# Antibody Fv candidates against an LSM domain-containing protein

The target is an LSM domain-containing protein from Lentilactobacillus.

Target sequence: MTTTSSQFISVLMKAFLHKQMVSVELTDSHLSGSVIGIRDSQLFLQTLDKQITKIPLDQIKSAKVL

Starting antibody Fv, heavy then light, each chain numbered sequentially: VH: EVKLEESGGGLVQPGGSMKLSCATSGFTFSDHFMDWVRQSPEKGLEWVAEIETKSLDYATYYAESVKGRFTISRDDSKRRVYLQMNTLRAEDTGIYYCTGNKIEYFSLLYWGQGTLVTVSA VL: DVVMTQTPLSLPVSLGNQASISCRSSQSLLKDYGINYIHWYLQKPGQSPKLLIYKVSDRASGVPDRFSGSGSGTDFTLKISRVEAEDLGVYFCSQGFELPITFGSGTKLEIK

Folding the sequences together gives this model.
């Protein structure tokens, strides 16, 4: 069973509240952007090109503030 | 100056079909999720469907009560959202509102005036 | 689905007095997330609902500061410090936290 991300949710939430950029590690890649929000166990991220993407929380390996 | 105008409602028999349309102006349509919400005396406000933005591949979501019968769609170039309703039932009767969902809030920020759908034999 | 329970269902109030409306969610809306997507809408007679308060306590554009929202966990409150005639209508709470979006049954604010 996949642990659903409690280990890095506080990082994402702090970045959201402080309007900081994050880097999110996936299986073979990283995505960077601003946290827009979290709904339905999905992270909504606005990338530098202003596009919104969403990432299931259980696919995130790690997150850090940039 | 924000306007959402629903159309296409009316009287329809059970089992029938109807397509609602919503014309929008005064906001950046392509940046908003768009939702349909209906209102009836029996059930109050009831969320029906949502369609996401182009960057999210226009993903769609439906209330369980309408899944398989209703299809939400959007045309960003025309700033319109649609609701195709098939196999209509009496419990689908209500006022249908087109709404603009503000992603940062996940709230229904913009509402149209609604269009009445009556499903009756 | 998250059930939103409002009390009271009807709230008669004298002009100038305070009104308070309660909303309870059937489950905590984010386990460890810390953001509460609880929103309040006002539907005036003959009109569609309009956003009043979002994210528990933030006022929508044009909403006077006599409206305030508070709460956390499962318990949320809307207060109107001095009720005016234009405040009449039905107030709905809602959660935008998970699909399906769900609404309370409404509280009808009336002048007594």
């Amino acid at each position: 069973m996949t642990t659903t991300s409690s280990q890095f949710i506080s990082v994402l939430m702090k970045a959201f509240l402080h309007k900081q950029m994050v880097s999110v590690e996936l299986t073979d890649s990283h995505l960077s952007g601003s946290v827009i929000g979290i709904r339905d166990s999905q992270l909504f991220l606005q990338t530098l090109d202003k596009q919104i993407t969403k990432i299931p929380l259980d696919q995130i390996k790690s997150a850090k503030v940039l | 100056e924000v306007k959402l105008e629903e159309s296409g409602g009316g009287l329809v028999q059970p089992g029938g079909s109807m397509k609602l349309s919503c014309a929008t102006s005064g906001f950046t349509f392509s940046d908003h999720f768009m939702d349909w919400v209906r209102q009836s005396p029996e059930k109050g406000l009831e969320w029906v469907a949502e369609i996401e933005t182009k960057s999210l591949d226009y993903a769609t979501y439906y209330a369980e009560s309408v899944k398989g019968r209703f299809t939400i769609s959007r045309d960003d170039s025309k700033r319109r959202v649609y609701l195709q309703m098939n196999t209509l039932r009496a419990e689908d009767t209500g006022i249908y509102y087109c709404t603009g969902n503000k992603i940062e809030y996940f709230s229904l920020l913009y509402w149209g005036q609604g269009t009445l759908v009556t499903v009756s034999a | 689905d998250v059930v939103m329970t409002q009390t009271p269902l009807s709230l008669p109030v004298s002009l100038g007095n305070q009104a308070s409306i309660s909303c309870r969610s059937s489950q905590s809306l984010l386990k460890d997330y810390g953001i509460n997507y609880i929103h309040w809408y006002l539907q005036k007679p003959g009109q569609s609902p309009k956003l009043l308060i979002y994210k528990v306590s933030d006022r929508a554009s044009g909403v006077p500061d006599r409206f305030s929202g508070s709460g956390s966990g499962t318990d949320f409150t809307l207060k109107i410090s001095r009720v005016e005639a234009e405040d009449l209508g039905v107030y709905f709470c809602s959660q935008g936290f998970e699909l399906p979006i769900t609404f309370g049954s409404g509280t009808k604010l009336e002048i007594k």

The structures described here are computed models, and the effects on binding are estimates drawn from them; nothing has been tested by experiment.

## Heavy F106W with light Y33D

The first candidate paired heavy F106W, in CDR-H3, with light Y33D, in CDR-L1. Predicted binding was greatly reduced. In the starting design, heavy F106 packed against the target's G37, R39 and F44, while light Y33 lay against I9 and I38. Neither replacement could be placed reliably in the model. The aspartate probably hurt, since it puts a small, charged group where an aromatic ring had met two isoleucines, but the pair leaves each share unknown. The starting design stayed the best design so far.

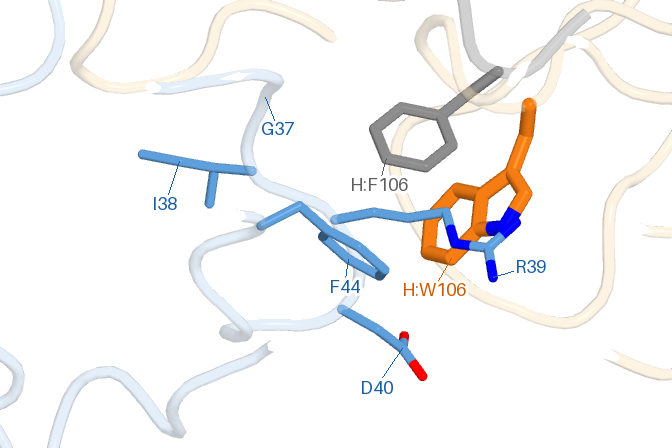
Heavy F106W laid onto the earlier design's pose, with the old side chain gray, the new one orange and the target's G37, I38, R39, D40 and F44 blue. The close-ups each come from a single predicted structure, whose polar contacts are dashed; the text follows the consensus of the predictions, so the two can differ.

## Heavy E50D with heavy L56Y

Two CDR-H2 substitutions came next, heavy E50D and heavy L56Y. Again predicted binding was greatly reduced. Heavy E50 had formed a salt bridge with the target's R39, and heavy L56 had packed among F44, I52, T53 and K54. The new side chains had no dependable position. Aspartate keeps the negative charge but is shorter, so it may reach R39 less well; tyrosine is bulkier than leucine and may fit poorly. The model cannot say which mattered more, and neither change was carried forward.

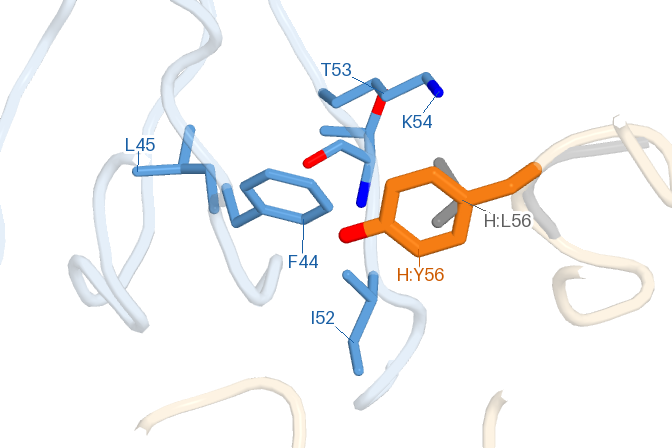
Heavy L56Y laid onto the earlier design's pose, near the target's F44, L45, I52, T53 and K54.

## Heavy L56Y with light Y37W

Heavy L56Y appeared again, this time alongside light Y37W in CDR-L1. Predicted binding was reduced, though less severely than in the previous candidate. The leucine's contacts with F44, I52, T53 and K54 were again replaced by a tyrosine of uncertain position. Light Y37 had only grazed the target's I36, G37 and I38, and its tryptophan replacement was no better defined. Two poor results with heavy Y56 make it a suspect, but it was never tested alone. The starting design still stood.

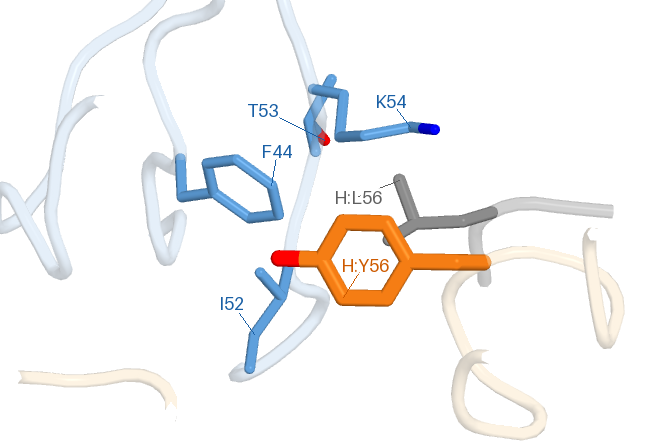
Heavy L56Y beside the target's F44, I52, T53 and K54.

## Heavy N101L

This candidate carried a single substitution in CDR-H3, heavy N101L. Predicted binding was improved, and L101 became part of the best design so far. The direct contacts offer little explanation: N101 made only slight contact with the target's R39, and so did L101. Elsewhere, light Y33 now packed on the target's S10. Whether that shift produced the gain or merely accompanied it is unclear.

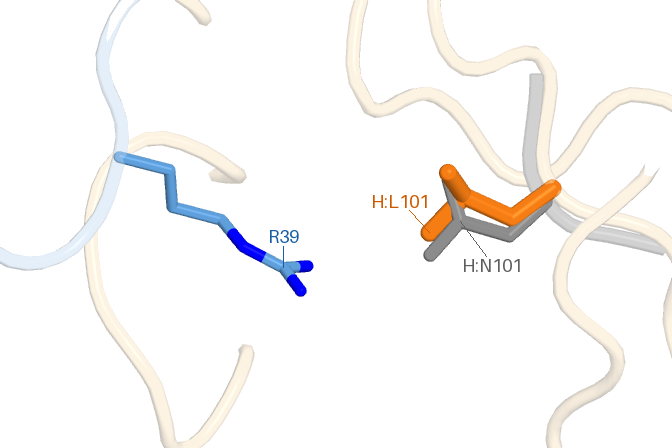
Heavy N101L near the target's R39.

## Heavy I103V

Also in CDR-H3, heavy I103V trimmed one branched hydrophobic side chain to a slightly smaller one. It left predicted binding unchanged. Isoleucine had packed on the target's I36; valine packed on I36 and I52. The likely reason is that both side chains are compact and greasy enough to suit these two strand isoleucines. With no gain to keep, I103 was retained.

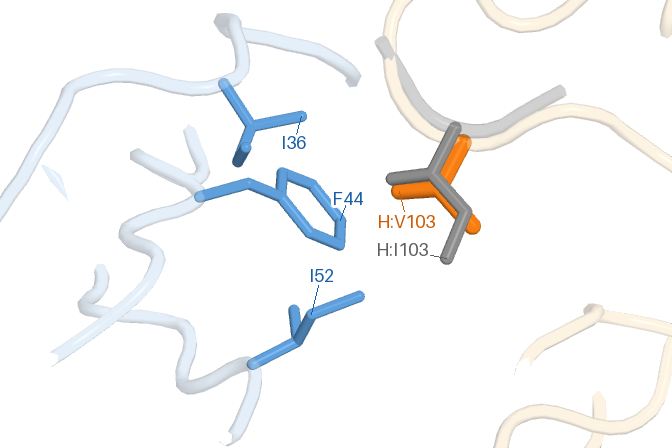
Heavy I103V near the target's I36, F44 and I52.

## Light D32S with light I35S

Two CDR-L1 positions became serine together, light D32S and light I35S. There was no real change in predicted binding. This is surprising from the contacts, because light I35 had packed on M13, F16 and L17 of the target, and S35 had no lasting contact. Light D32 had only brushed S6 and S10, and S32 lost even that. The model apparently gives this helix-facing packing little weight, although one change could have masked the other. Neither serine was carried forward.

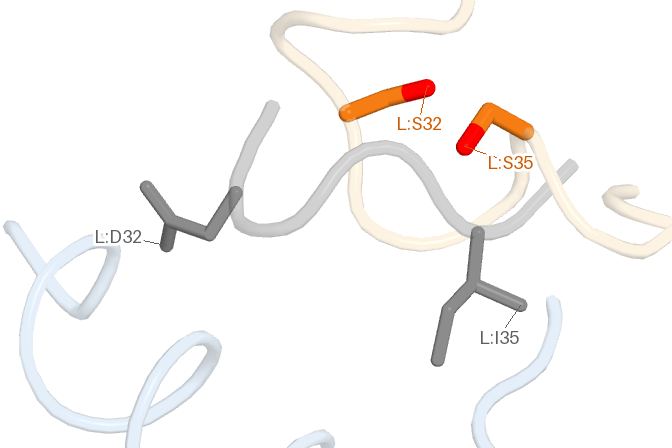
Light I35S and light D32S, with the old binder laid onto the new pose and no target residue close enough to be drawn.

## Light Y33F

Light Y33F, in CDR-L1, removed only a hydroxyl group. Predicted binding was essentially the same. The tyrosine had packed on the target's S10, M13, K14 and L17, whereas the phenylalanine kept S10 and M13. Since the aromatic ring remained, it may supply most of what this position offered in that pose. The best design so far kept its tyrosine.

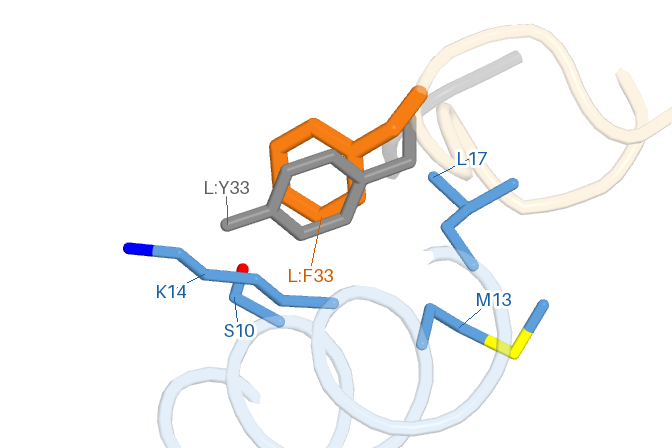
Light Y33F near the target's S10, M13, K14 and L17.

## Heavy S55G with light E98Q

The next candidate combined heavy S55G, in CDR-H2, with light E98Q, in CDR-L3. The pair left predicted binding where it was. Heavy S55 had packed on Q51 and used its side chain to hydrogen-bond the backbone of I52; glycine, having no side chain, merely touched I52. Light residue 98 stayed at the edge of R39 and D40 whether charged or neutral. The serine's hydrogen bond therefore seems to count for little in the prediction, unless E98Q offset its loss. Both original residues stayed.

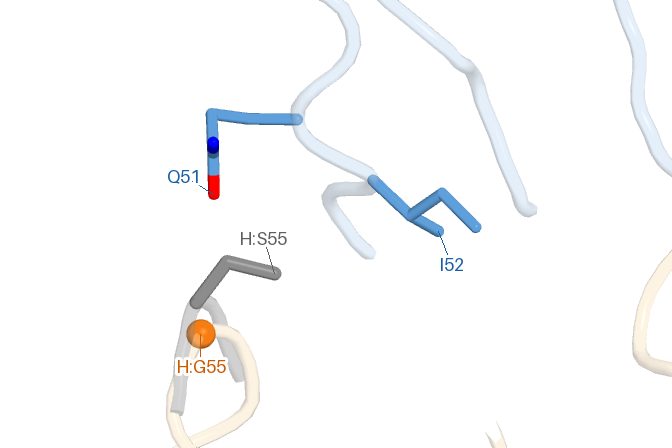
Heavy S55G near the target's Q51 and I52.

## Heavy I103L with light Y37T

Heavy I103L, in CDR-H3, was joined by light Y37T, in CDR-L1. Predicted binding held steady. Heavy I103 had packed on I36, while L103 touched I36 and I52 only lightly. Light Y37 had skimmed G37 and I38, and T37 had no lasting contact. Light Y33 moved from S10 to I38, and light I35 gave up L17. Leucine, like valine, keeps heavy position 103 hydrophobic, which may be why it was tolerated. The best design so far was not altered.

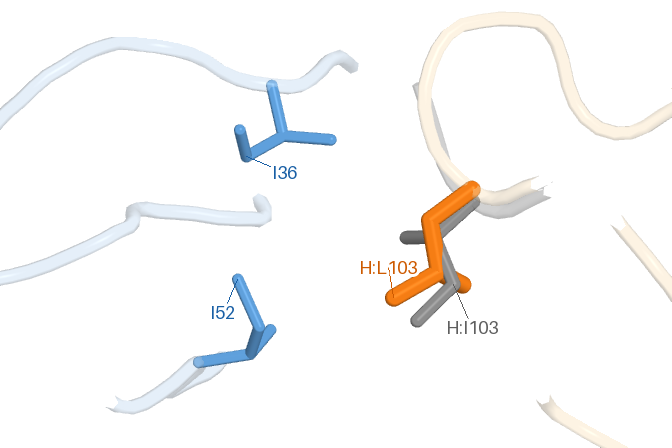
Heavy I103L near the target's I36 and I52.

## Heavy F33L with light L99F

Here heavy F33L, in CDR-H1, came with light L99F, in CDR-L3. Predicted binding was unchanged. Heavy F33 had packed on the target's F44, but L33 only touched R39. In the light chain, F99 packed on both R39 and D40 where L99 had packed on R39 alone, and its backbone hydrogen bond to D40 persisted. Heavy I103 also picked up F44, while heavy L56 lost I52 and light Y33 lost S10. These gains and losses may have balanced out. Neither substitution was kept.

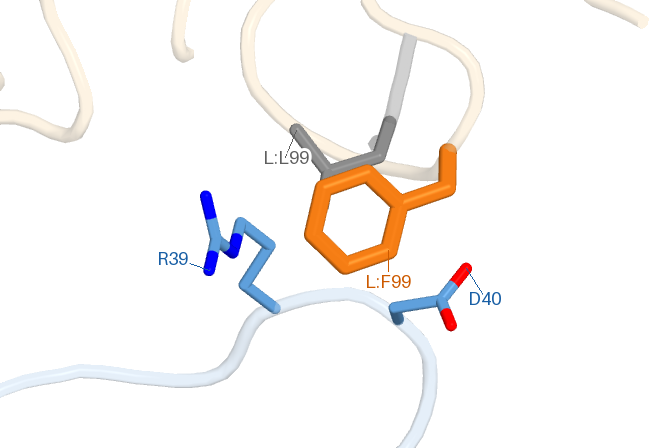
Light L99F near the target's R39 and D40.

## Light E98R

A single CDR-L3 substitution, light E98R, reversed the charge at this position. Even so, predicted binding did not change. Both side chains made only slight contact with the target's R39 and D40. Because those neighbors carry opposite charges, either sign meets one attraction and one repulsion, which may explain the indifference. E98 remained in the best design so far.

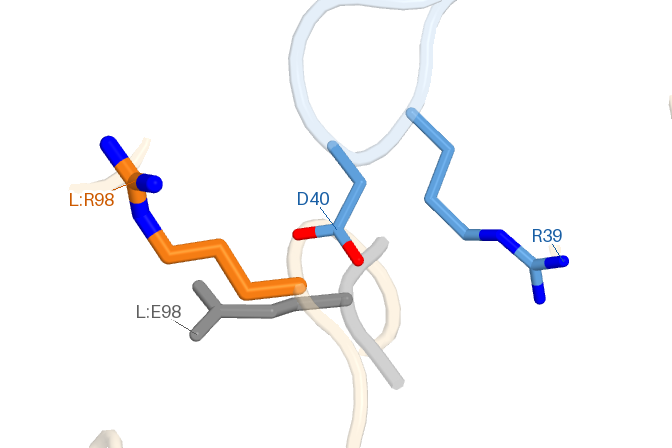
Light E98R near the target's R39 and D40.

## Heavy S55E

Heavy S55E placed a longer, negatively charged side chain in CDR-H2. The model again predicted unchanged binding. Serine's packing on Q51 and its side-chain hydrogen bond to the I52 backbone gave way to packing of E55 on I52. The new contact may have made up for the old ones. Serine stayed in place.

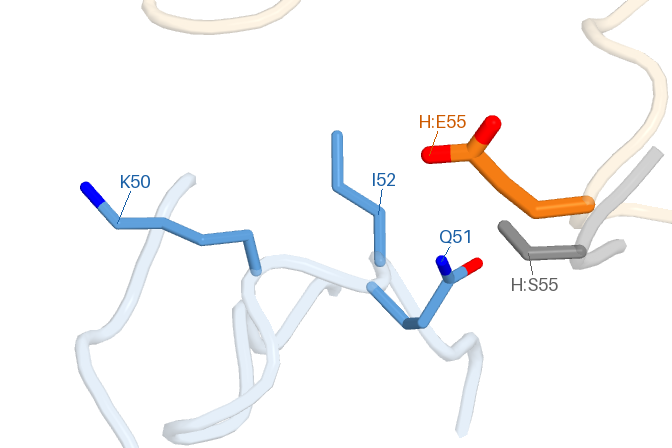
Heavy S55E near the target's K50, Q51 and I52.

## Heavy F33Y with light L99I

Heavy F33Y, in CDR-H1, and light L99I, in CDR-L3, were made together. Predicted binding was greatly reduced. Heavy F33 had packed on F44; light L99 had packed on R39, with its backbone hydrogen-bonded to D40. Neither new residue had a trustworthy placement. Both swaps are modest, and the contacts do not show why the loss was so large. One possibility is that the added hydroxyl of Y33 sits badly beside F44, but nothing separates its effect from that of I99. The best design so far was unaffected.

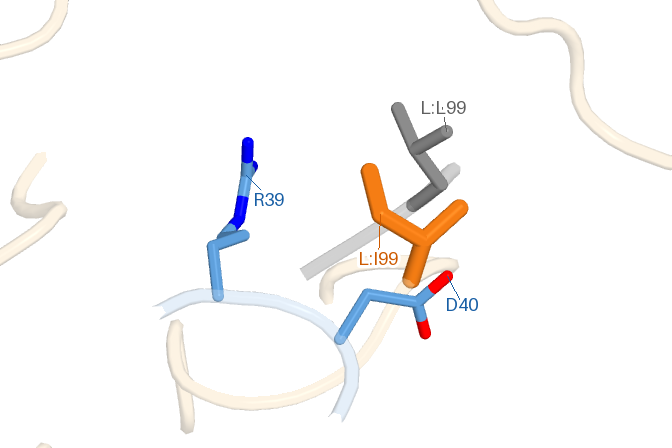
Light L99I near the target's R39 and D40.

## Heavy L108I with light L29R

Heavy L108I, in CDR-H3, was paired with light L29R, in CDR-L1. Predicted binding was improved, and both substitutions joined heavy L101 in the best design so far. Neither position had lasting contact with the target before or after. The one recorded shift was light Y33 moving from S10 to I38. The contacts therefore do not explain the gain, nor can it be assigned to either substitution.

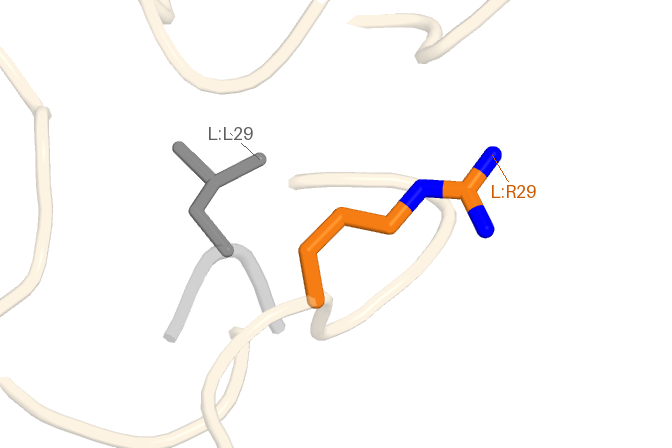
Light L29R, with no target residue close enough to be drawn.

## Heavy S55K with light D32L

Heavy S55K, in CDR-H2, was combined with light D32L, in CDR-L1. Predicted binding was reduced. The lysine's side chain hydrogen-bonded the backbone of the target's K50 and packed on I52, replacing serine's contacts with Q51 and I52. Light L32 just touched I9, where D32 had made no lasting contact. Bringing positive charge near the target's K50 may be unfavorable, which would fit the tolerance of glycine and glutamate at heavy 55, but D32L could also have contributed. Neither was retained.

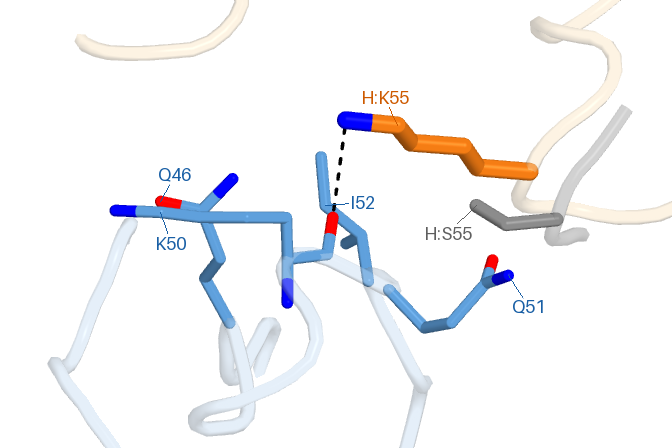
Heavy S55K near the target's Q46, K50, Q51 and I52.

## Heavy F106M

Heavy F106M, in CDR-H3, exchanged an aromatic ring for a flexible, hydrophobic side chain. Predicted binding was improved, and M106 was carried forward. Phenylalanine had packed on G37, I38, R39 and F44; methionine kept all but I38, while heavy I103 gained packing on F44. Methionine's flexibility may let it cover much the same surface while its neighbor settles in.

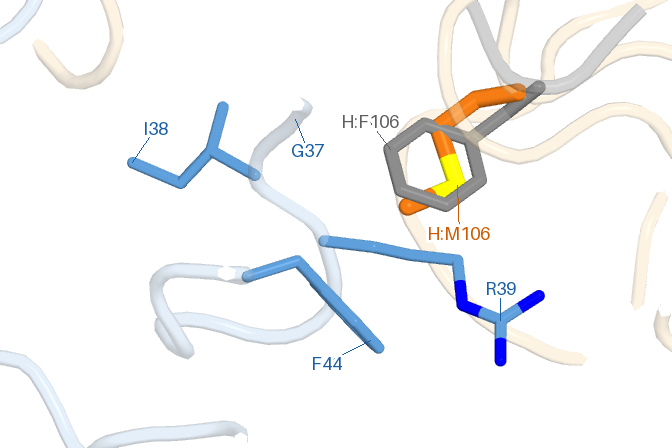
Heavy F106M near the target's G37, I38, R39 and F44.

## The final design

This last candidate was the best overall, with heavy N101L, F106M and L108I and light L29R. Its predicted binding was much improved over the starting design, though confidence in the modeled interface is only moderate.

Final antibody Fv, heavy then light: VH: EVKLEESGGGLVQPGGSMKLSCATSGFTFSDHFMDWVRQSPEKGLEWVAEIETKSLDYATYYAESVKGRFTISRDDSKRRVYLQMNTLRAEDTGIYYCTGLKIEYMSILYWGQGTLVTVSA VL: DVVMTQTPLSLPVSLGNQASISCRSSQSRLKDYGINYIHWYLQKPGQSPKLLIYKVSDRASGVPDRFSGSGSGTDFTLKISRVEAEDLGVYFCSQGFELPITFGSGTKLEIK

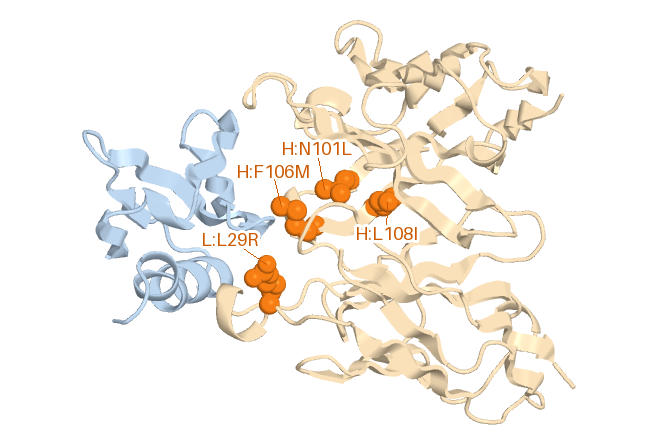
The whole final complex, with the target pale blue, the binder pale orange and the side chains that differ from the start shown as orange spheres.

## What this target wants from a binder

The predictions favor acidic side chains in CDR-H2 facing the target's basic residues. In the final model, heavy E50 pairs with R39 and heavy E52 with R39 and K54. E52 was never varied, and E50D was tried only beside L56Y, so keeping both glutamates is prudent rather than proven.

Around them, the target's F44, I36 and I52 favor hydrophobic partners. Heavy 103 accepted isoleucine, valine or leucine, the last only in a pair. At heavy 106, methionine was predicted to do better than phenylalanine; tryptophan is doubtful. Leucine is the safer choice at heavy 56, since both candidates with tyrosine there did worse. Heavy F33 is worth keeping: leucine was tolerated in one pair, while tyrosine appeared in a pair that fared badly.

On the light chain, position 33 favors an aromatic ring, and aspartate is best avoided, though it too was tested only in a pair. Phenylalanine matched tyrosine earlier, but in the final model the tyrosine side chain also hydrogen-bonds the backbone of D40 and S41, so that equivalence may no longer hold. Light F97 and L99 meet D40 through their backbones; at 99, phenylalanine was tolerated in a pair, while isoleucine remains in doubt.

Light 98 looks permissive, as does heavy 55, except perhaps for lysine. Finally, heavy L101, and the pair of heavy I108 and light R29, improved predicted binding without contacts that explain it. They are worth keeping in this design, but offer no general rule.